Researcher: The target is a response regulator from Clostridium: MNIFVSDTLQNLKNGLEKRGYSTYNNNNYDVIICDLKGDMLIDKYLKNNKRNTDILIIDSAGKTIEEIENILNIRINDCII

The starting antibody Fv, numbered sequentially along each chain, is: VH: EVQLLESGPELVRLGASVKVSCKASGYTSPFYFMYWVKQSHGKSLEWIGYIFYHNAQTSYNQKFKGKATLTVDKSSSTAFMHLNSLTSEDSAVYYCARNDVSFDANSPSNYWGQGTSVTVSS VL: DIVMTQAAPSVPVTPGESVSISCRSSKSVLNSRGHNKLYWFLQRPGQSPQLLIYRASNRYSGVPDRFSGSGSGTAFTLRISKVEAEDVGVYYCMQSLGGTLTFGGGTKLDVK

Folding the sequences together gives this model.
Amino acid sequence: MNIFVSDTLQNLKNGLEKRGYSTYNNNNYDVIICDLKGDMLIDKYLKNNKRNTDILIIDSAGKTIEEIENILNIRINDCII
Amino acid sequence: EVQLLESGPELVRLGASVKVSCKASGYTSPFYFMYWVKQSHGKSLEWIGYIFYHNAQTSYNQKFKGKATLTVDKSSSTAFMHLNSLTSEDSAVYYCARNDVSFDANSPSNYWGQGTSVTVSS
Amino acid sequence: DIVMTQAAPSVPVTPGESVSISCRSSKSVLNSRGHNKLYWFLQRPGQSPQLLIYRASNRYSGVPDRFSGSGSGTAFTLRISKVEAEDVGVYYCMQSLGGTLTFGGGTKLDVK
Repeated sequence: MNIFVSDTLQNLKNGLEKRGYSTYNNNNYDVIICDLKGDMLIDKYLKNNKRNTDILIIDSAGKTIEEIENILNIRINDCII
Repeated sequence: EVQLLESGPELVRLGASVKVSCKASGYTSPFYFMYWVKQSHGKSLEWIGYIFYHNAQTSYNQKFKGKATLTVDKSSSTAFMHLNSLTSEDSAVYYCARNDVSFDANSPSNYWGQGTSVTVSS
Repeated sequence: DIVMTQAAPSVPVTPGESVSISCRSSKSVLNSRGHNKLYWFLQRPGQSPQLLIYRASNRYSGVPDRFSGSGSGTAFTLRISKVEAEDVGVYYCMQSLGGTLTFGGGTKLDVK
């Protein structure tokens, strides 16, 4: 699992990395985290990604890192065989 | 390719404990589920539980709560199953099995260890 | 708990023939994302189980085209066309709905 975090969200990116999540820059993301209204770049992020299906998009606006991690865990639990 | 190597056969006494290991080799990622499965001689497969390697969160089959404890050691890429208070009914082959987290529904992964024979003697 | 039933404990077959193996669940295994959480495994003699079919109808990587899965809800079928001698073993269905895994009793394929 690899997570894209928008460049404007460096504190969130650092927090997720400290929690052990991969944010490796490889254009092969399962998760895209951005401020959907603030950066308006979601279509570009999707177009640049190797895969355009089964991607979880998280709007960072108004969410704590704990709330974001809860969203991640719900989706990860759907990957149980 | 991921390969799972389990610890060797165990001969243990009634009431003792045993710890089975499952070491991953090849490419490894911290985002995977490790499952443990019991197969008594000539019988079907029974799910024991799983552990999410990333955060060590576990889920157990109710039948095995209090019997089995699942752990991981991140420094060695090894998962463990501890069985306590062994009886003859615990004599079985124990498998570890793994699937990696992928949100791509068309790219599943499934890997199995070779099995560990546990024989409980009086 | 969901009970998985494979009514036939064994099926004899001659190489080159086709066979179907049935599996029934006591409750639907369809999850909220529209996936049948139903899987088929083969255990050859002396070997670990291996995945053949995931989500009822999808072949796992490296599984030959002669293996196919079908069904939905509570009734599922594994079909093996043109059976080969290497297909001998025990076939298990398994459900994983809600993160609780249950195997069927197995169906032994006895290839002559």

Modeller: Every structure and binding outcome here is computed, not measured.

Researcher: Characterise the effect of heavy P108->L on binding.

Modeller: Favourable: predicted binding improves. The proline, in CDR-H3, has no consistent contact with the target, whereas leucine rests against target I81, the last residue of that chain. Covering this hydrophobic side chain probably supplies the gain. The mutant becomes the parent for the next swaps.

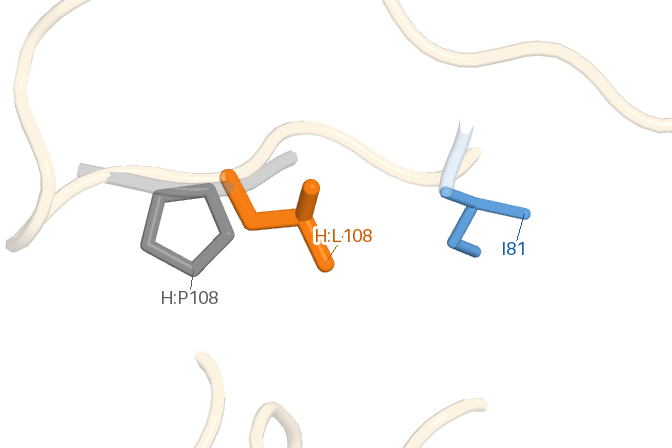
Heavy P108->L beside target I81, with the old side chain gray, the new one orange and the target's residues blue. The close-ups each come from a single predicted structure, whose polar contacts are dashed; the discussion ignores those that don't recur across predictions.

Researcher: Do heavy F52->W and H54->F give the target a stronger partner than the parent?

Modeller: Yes, a stronger predicted partner. Both sit in CDR-H2. Tryptophan keeps the old contact with target I76 using a larger ring. Heavy 54 trades a hydrogen bond to the backbone of target R19 for packing against G20 and Y21, a patch that seems to suit a nonpolar face. This mutant cannot divide the credit, and both swaps carry forward.

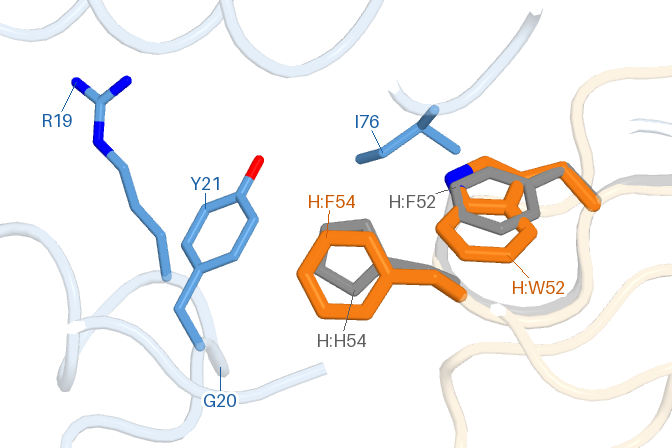
Heavy H54->F and F52->W with target R19, G20, Y21 and I76.

Researcher: What do heavy S29->D, S102->R and S107->Y do to affinity?

Modeller: Predicted affinity increases. In CDR-H3, S102 only grazes target D30 and C79. Arginine lies along D30, forms a salt bridge with it and hydrogen-bonds to target N28, despite the like charge of target R51 nearby. Heavy V101 also gains a backbone hydrogen bond with target M1. Neither of the other serines has a lasting contact; heavy D29 now just brushes M1, and heavy Y107 stays unengaged. Arginine is the likeliest contributor, though it is not isolated. All three join the parent.

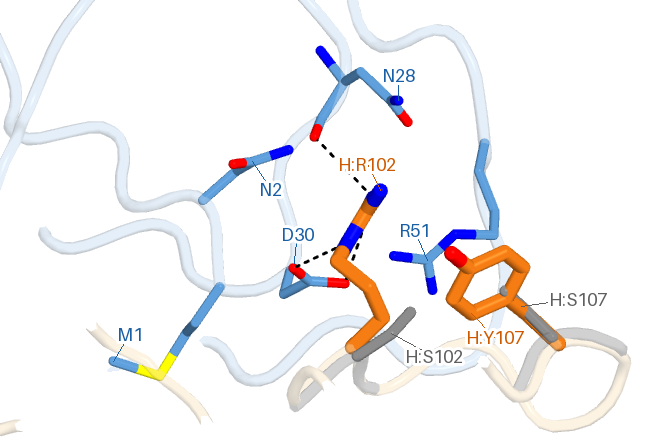
Heavy S102->R and S107->Y with target M1, N28, D30 and R51.

Researcher: Is the binder better or worse with heavy V101->I plus light Y39->E and S96->R?

Modeller: Far worse, by prediction. In the parent, heavy V101 meets target M1 and C79, while light Y39 in CDR-L1 and S96 in CDR-L3 each touch target I81 and hydrogen-bond to its backbone. The mutant cannot be placed reliably, so its contacts are unknown. New charges around a hydrophobic residue may be the trouble. The parent stays.

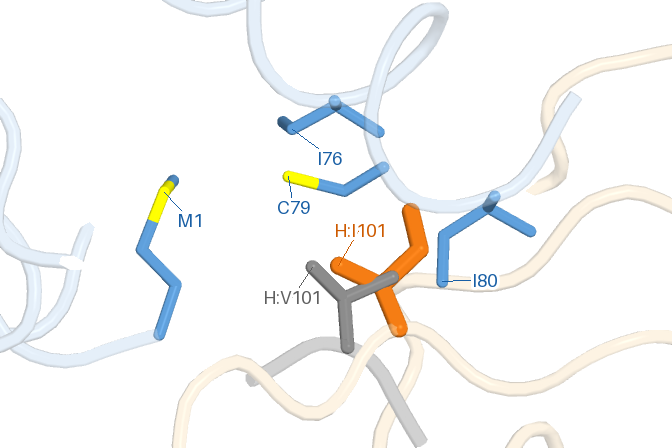
Heavy V101->I with target M1, I76, C79 and I80.

Researcher: How does a mutant with heavy R102->I plus light R33->S and L101->F compare with the parent?

Modeller: It probably underperforms by a wide margin. Isoleucine loses the links to target N28 and D30, and serine in CDR-L1 loses the salt bridge to target D78 and the contact with R75. Light F101 still meets target I81, as leucine does, but the binder shifts. Removing the partners of these acidic residues plausibly loosens its hold. None of the swaps is kept.

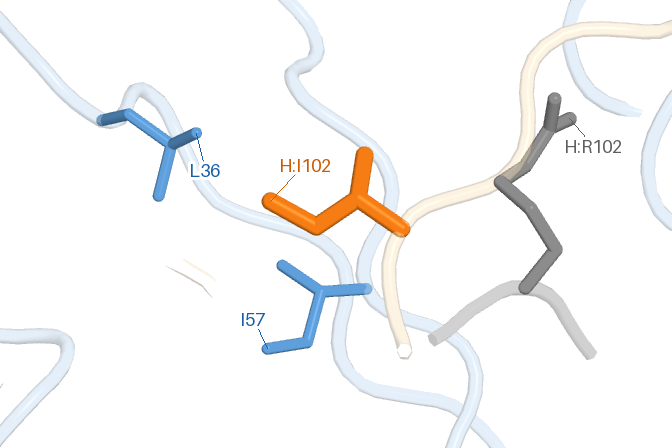
Heavy R102->I with target L36 and I57, the parent overlaid on the mutant's pose.

Researcher: Characterise the effect of heavy N99->S, R102->T and D104->S.

Modeller: Unfavourable: modelled binding suffers. All three shorten CDR-H3 side chains. Packing by heavy 99 on target I81, and by heavy 104 on target R51, fades to a glancing touch. Threonine loses target N28 and D30 and merely skims C79. Removing heavy D104's charge from beside target D54 apparently does not repay those losses, so the parent stands.

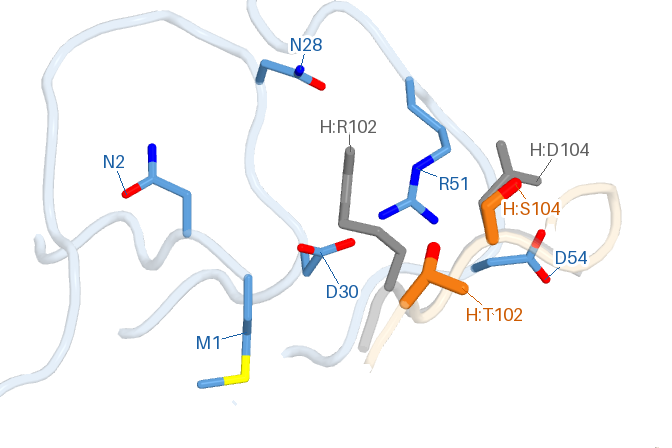
Heavy R102->T and D104->S with target N28, D30, R51 and D54.

Researcher: Do heavy F54->R and R102->T make a stronger partner?

Modeller: No, a much weaker one is predicted. Heavy 54 leaves target G20 and Y21 for a hydrogen bond to the R19 backbone, and threonine again forfeits the N28 bonds and the D30 salt bridge. Two separate patches seem to weaken together, outweighing some new packing elsewhere. Both swaps are dropped.

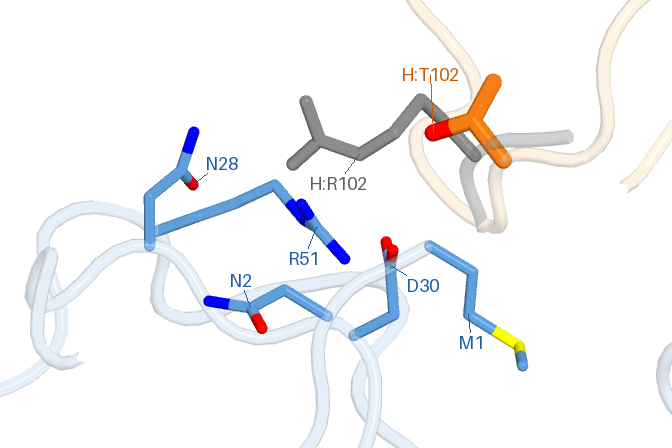
Heavy R102->T with target M1, N28, D30 and R51.

Researcher: Evaluate the effect of heavy Y35->Q on affinity.

Modeller: There is no discernible effect on computed affinity. This CDR-H1 tyrosine touches target I81 and hydrogen-bonds to its backbone; glutamine bonds to the I80 backbone instead. Light R33 loses its salt bridge to target D78, and light K37 its bond to I80, without evident net cost. A hydrogen-bond donor may be enough at heavy 35, but the parent keeps tyrosine.

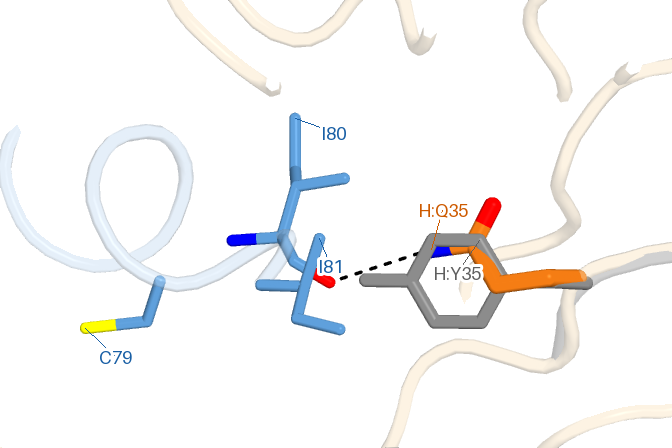
Heavy Y35->Q with target C79, I80 and I81.

Researcher: Does light Y39->K make a better or a worse binder?

Modeller: A far worse binder is expected. Lysine preserves the hydrogen bond to the backbone of target I81 but loses the ring's packing against that residue. Other hydrogen bonds go too: light K37 to target I81, heavy V101 to M1 and heavy R102 to the N28 backbone. As this swap comes alone, it suggests that the ring helps seat the target's tail. Tyrosine stays.

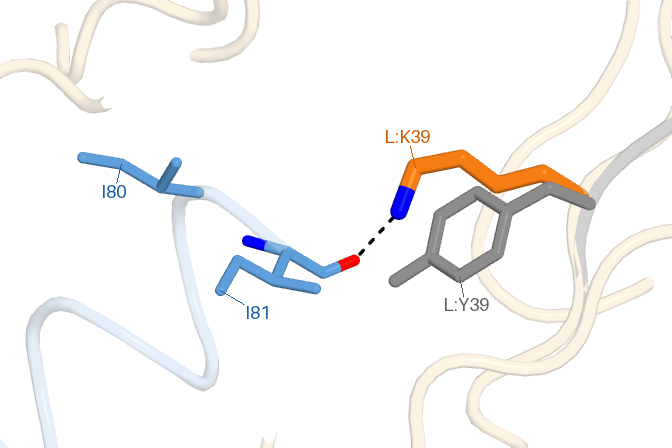
Light Y39->K with target I80 and I81, the parent overlaid on the mutant's pose.

Researcher: How does heavy F103->I compare with the parent?

Modeller: It probably underperforms. This CDR-H3 phenylalanine nestles among target M1, D30, V31, L56, R75, I76 and C79. Isoleucine retains packing only with D30, L56 and R75, and neighbouring heavy V101 and R102 lose their hydrogen bonds to target M1 and N28. The smaller, branched side chain seems to underfill the pocket despite being hydrophobic. The parent is unchanged.

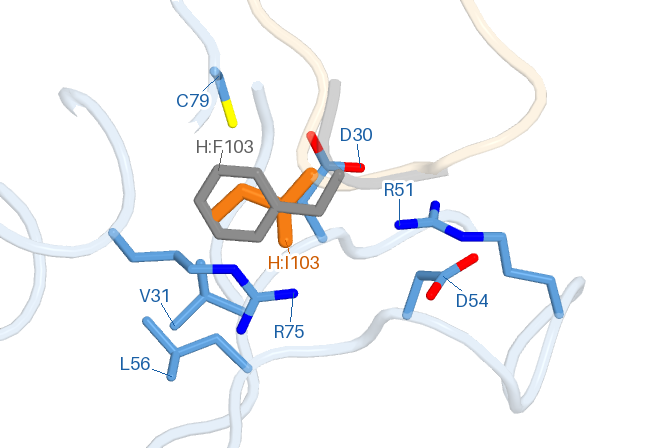
Heavy F103->I with target D30, V31, L56, R75 and C79.

Researcher: Characterise the effect of heavy W52->V with light L101->D.

Modeller: Strongly unfavourable: predicted binding suffers badly. In the parent these positions cover target I76 and I81, respectively. The mutant sits differently, with valine against target L36 and D59 and aspartate in a salt bridge with target K37. Shrinking one hydrophobic contact and charging another probably undermines the original arrangement. Neither swap carries forward.

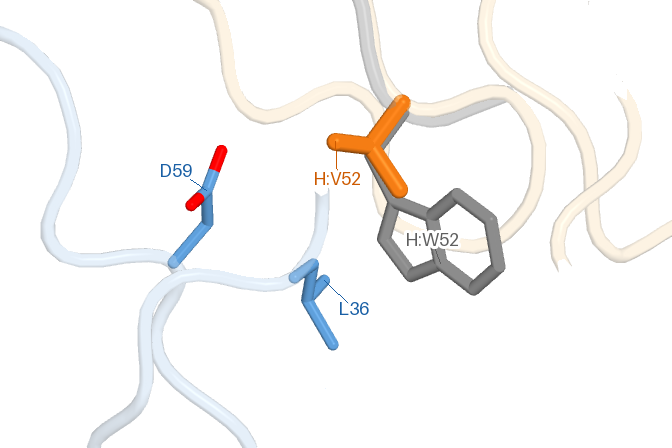
Heavy W52->V with target L36 and D59, the parent overlaid on the mutant's pose.

Researcher: Does the target get a stronger partner from heavy Y50->V and F103->L plus light G99->Q?

Modeller: No, a much weaker one in the prediction, with no dependable binding geometry. In the parent, heavy Y50 in CDR-H2 leans on target I80, light G99 in CDR-L3 just reaches it, and heavy F103 fills its pocket. Losing the rings could leave gaps, and glutamine could crowd I80, but these effects cannot be separated. The parent stays.

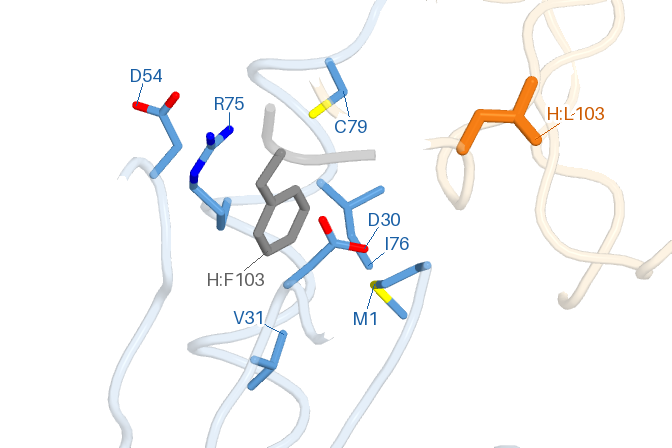
Heavy F103->L with target M1, D30, V31, R75, I76 and C79, the mutant overlaid on the parent's pose.

Researcher: What happens to affinity with heavy F31->W and F103->Y?

Modeller: Predicted affinity decreases sharply. Heavy F31, in CDR-H1, lies against target M1 and Y21, and heavy F103 occupies the pocket by target V31 and L56. The mutant's placement is too uncertain to read contacts from. Tryptophan may be too bulky, or tyrosine's hydroxyl may be costly to bury; staying aromatic at both positions is not sufficient. Both phenylalanines remain.

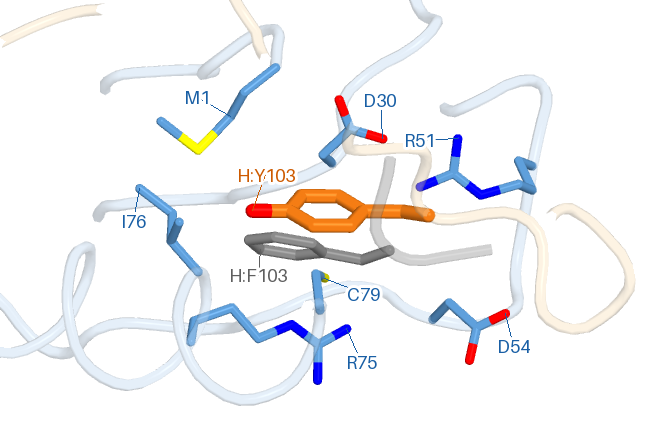
Heavy F103->Y with target M1, D30, R75, I76 and C79.

Researcher: Do heavy R102->V and light S96->L make a better or a worse binder?

Modeller: A far worse one is predicted, and no trustworthy pose emerges. Valine cannot reproduce arginine's polar links to target N28 and D30, and leucine lacks serine's hydroxyl for bonding to the backbone of target I81. Both positions seem to favour polar side chains, though either swap could dominate. Neither is retained.

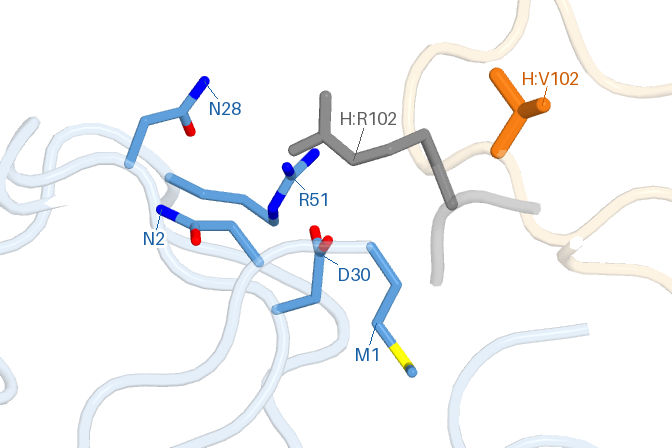
Heavy R102->V with target M1, N28, D30 and R51.

Researcher: Evaluate heavy F33->A with light M94->F against the parent.

Modeller: It probably underperforms, and substantially. Heavy F33 in CDR-H1 spans target I76 and I80, while alanine reaches only I80. Light M94 in CDR-L3 touches target I81, but phenylalanine finds no lasting contact. Poorer coverage of these isoleucines is a likely cause, even though heavy W52 now reaches I80. The parent stands.

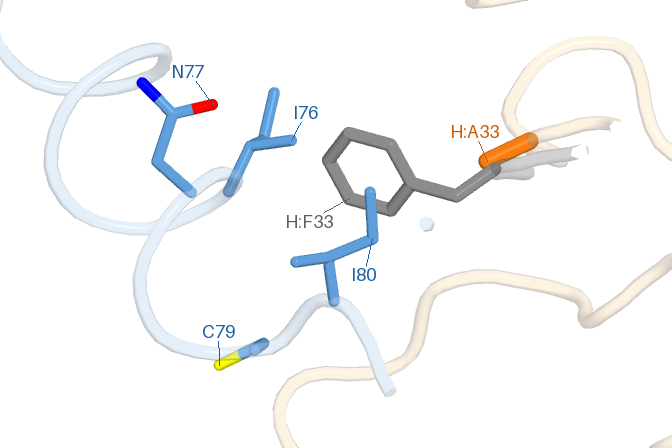
Heavy F33->A with target I76, N77, C79 and I80.

Researcher: Characterise the effect of heavy F54->H.

Modeller: Unfavourable: computed binding suffers. Restoring histidine keeps the packing against target G20 and Y21 and adds a hydrogen bond to the R19 backbone, so the contacts alone do not explain the decline. Burying a more polar ring may cost more than the bond returns. This reversal isolates a benefit from phenylalanine, which stays.

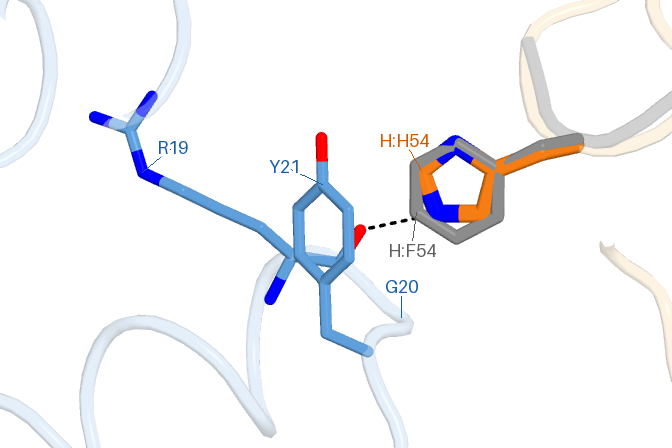
Heavy F54->H with target R19, G20 and Y21.

Researcher: Do heavy D29->P, Y35->K and F54->L give a stronger partner?

Modeller: No, a roughly equivalent one is predicted. Proline gives up only a faint touch on target M1. Lysine keeps tyrosine's packing and backbone hydrogen bond at target I81, and leucine covers target G20 and Y21 as phenylalanine does. Hydrogen bonds to target M1 and N28 disappear while others form to C79 and R51, perhaps balancing out. The parent is retained.

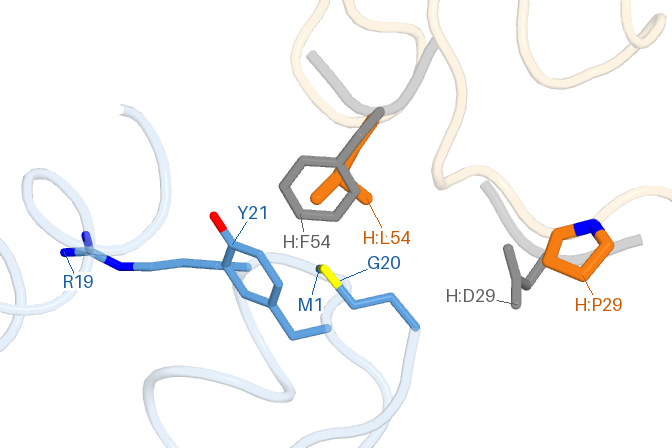
Heavy F54->L and D29->P with target M1, R19, G20 and Y21.

Researcher: Which design is best overall?

Modeller: The one carrying heavy S29->D, F52->W, H54->F, S102->R, S107->Y and P108->L, with the light chain unchanged. It is predicted to bind far better than the start, through a confidently modelled interface. Its sequence is: VH: EVQLLESGPELVRLGASVKVSCKASGYTDPFYFMYWVKQSHGKSLEWIGYIWYFNAQTSYNQKFKGKATLTVDKSSSTAFMHLNSLTSEDSAVYYCARNDVRFDANYLSNYWGQGTSVTVSS VL: DIVMTQAAPSVPVTPGESVSISCRSSKSVLNSRGHNKLYWFLQRPGQSPQLLIYRASNRYSGVPDRFSGSGSGTAFTLRISKVEAEDVGVYYCMQSLGGTLTFGGGTKLDVK

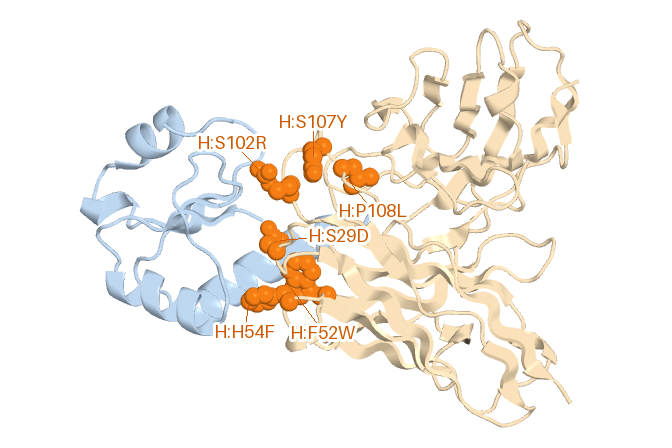
The whole final complex, with the target pale blue, the binder pale orange and side chains that differ from the start as orange spheres.

Researcher: What does this target want from a binder?

Modeller: The predictions favour close, largely hydrophobic coverage of target I76, I80 and I81. Aromatic heavy F33, Y50 and W52 cover the first two. Heavy L108 and light Y39, M94 and L101 surround I81, while light K37, Y39 and S96 hydrogen-bond to its backbone. Light 39 appears to need its ring as well as its bond.

They also favour phenylalanine at heavy 103, in the pocket lined by target M1, V31, L56, I76 and C79, with arginine at heavy 102 reaching target N28 and D30. Every mutant replacing that arginine fares worse, although each carries other swaps. Heavy 54 does best with a nonpolar side chain over target G20 and Y21: phenylalanine, or possibly leucine. Heavy 35 is more forgiving, accepting glutamine alone and lysine in combination, and heavy 29 seems tolerant too.

The predictions argue against isoleucine at heavy 103, lysine at light 39 and histidine at heavy 54. Less certainly, because the swaps come in groups, they discourage other replacements of heavy F103, shrinking the rings over target I76 and I80, and putting charge at light 96 or 101.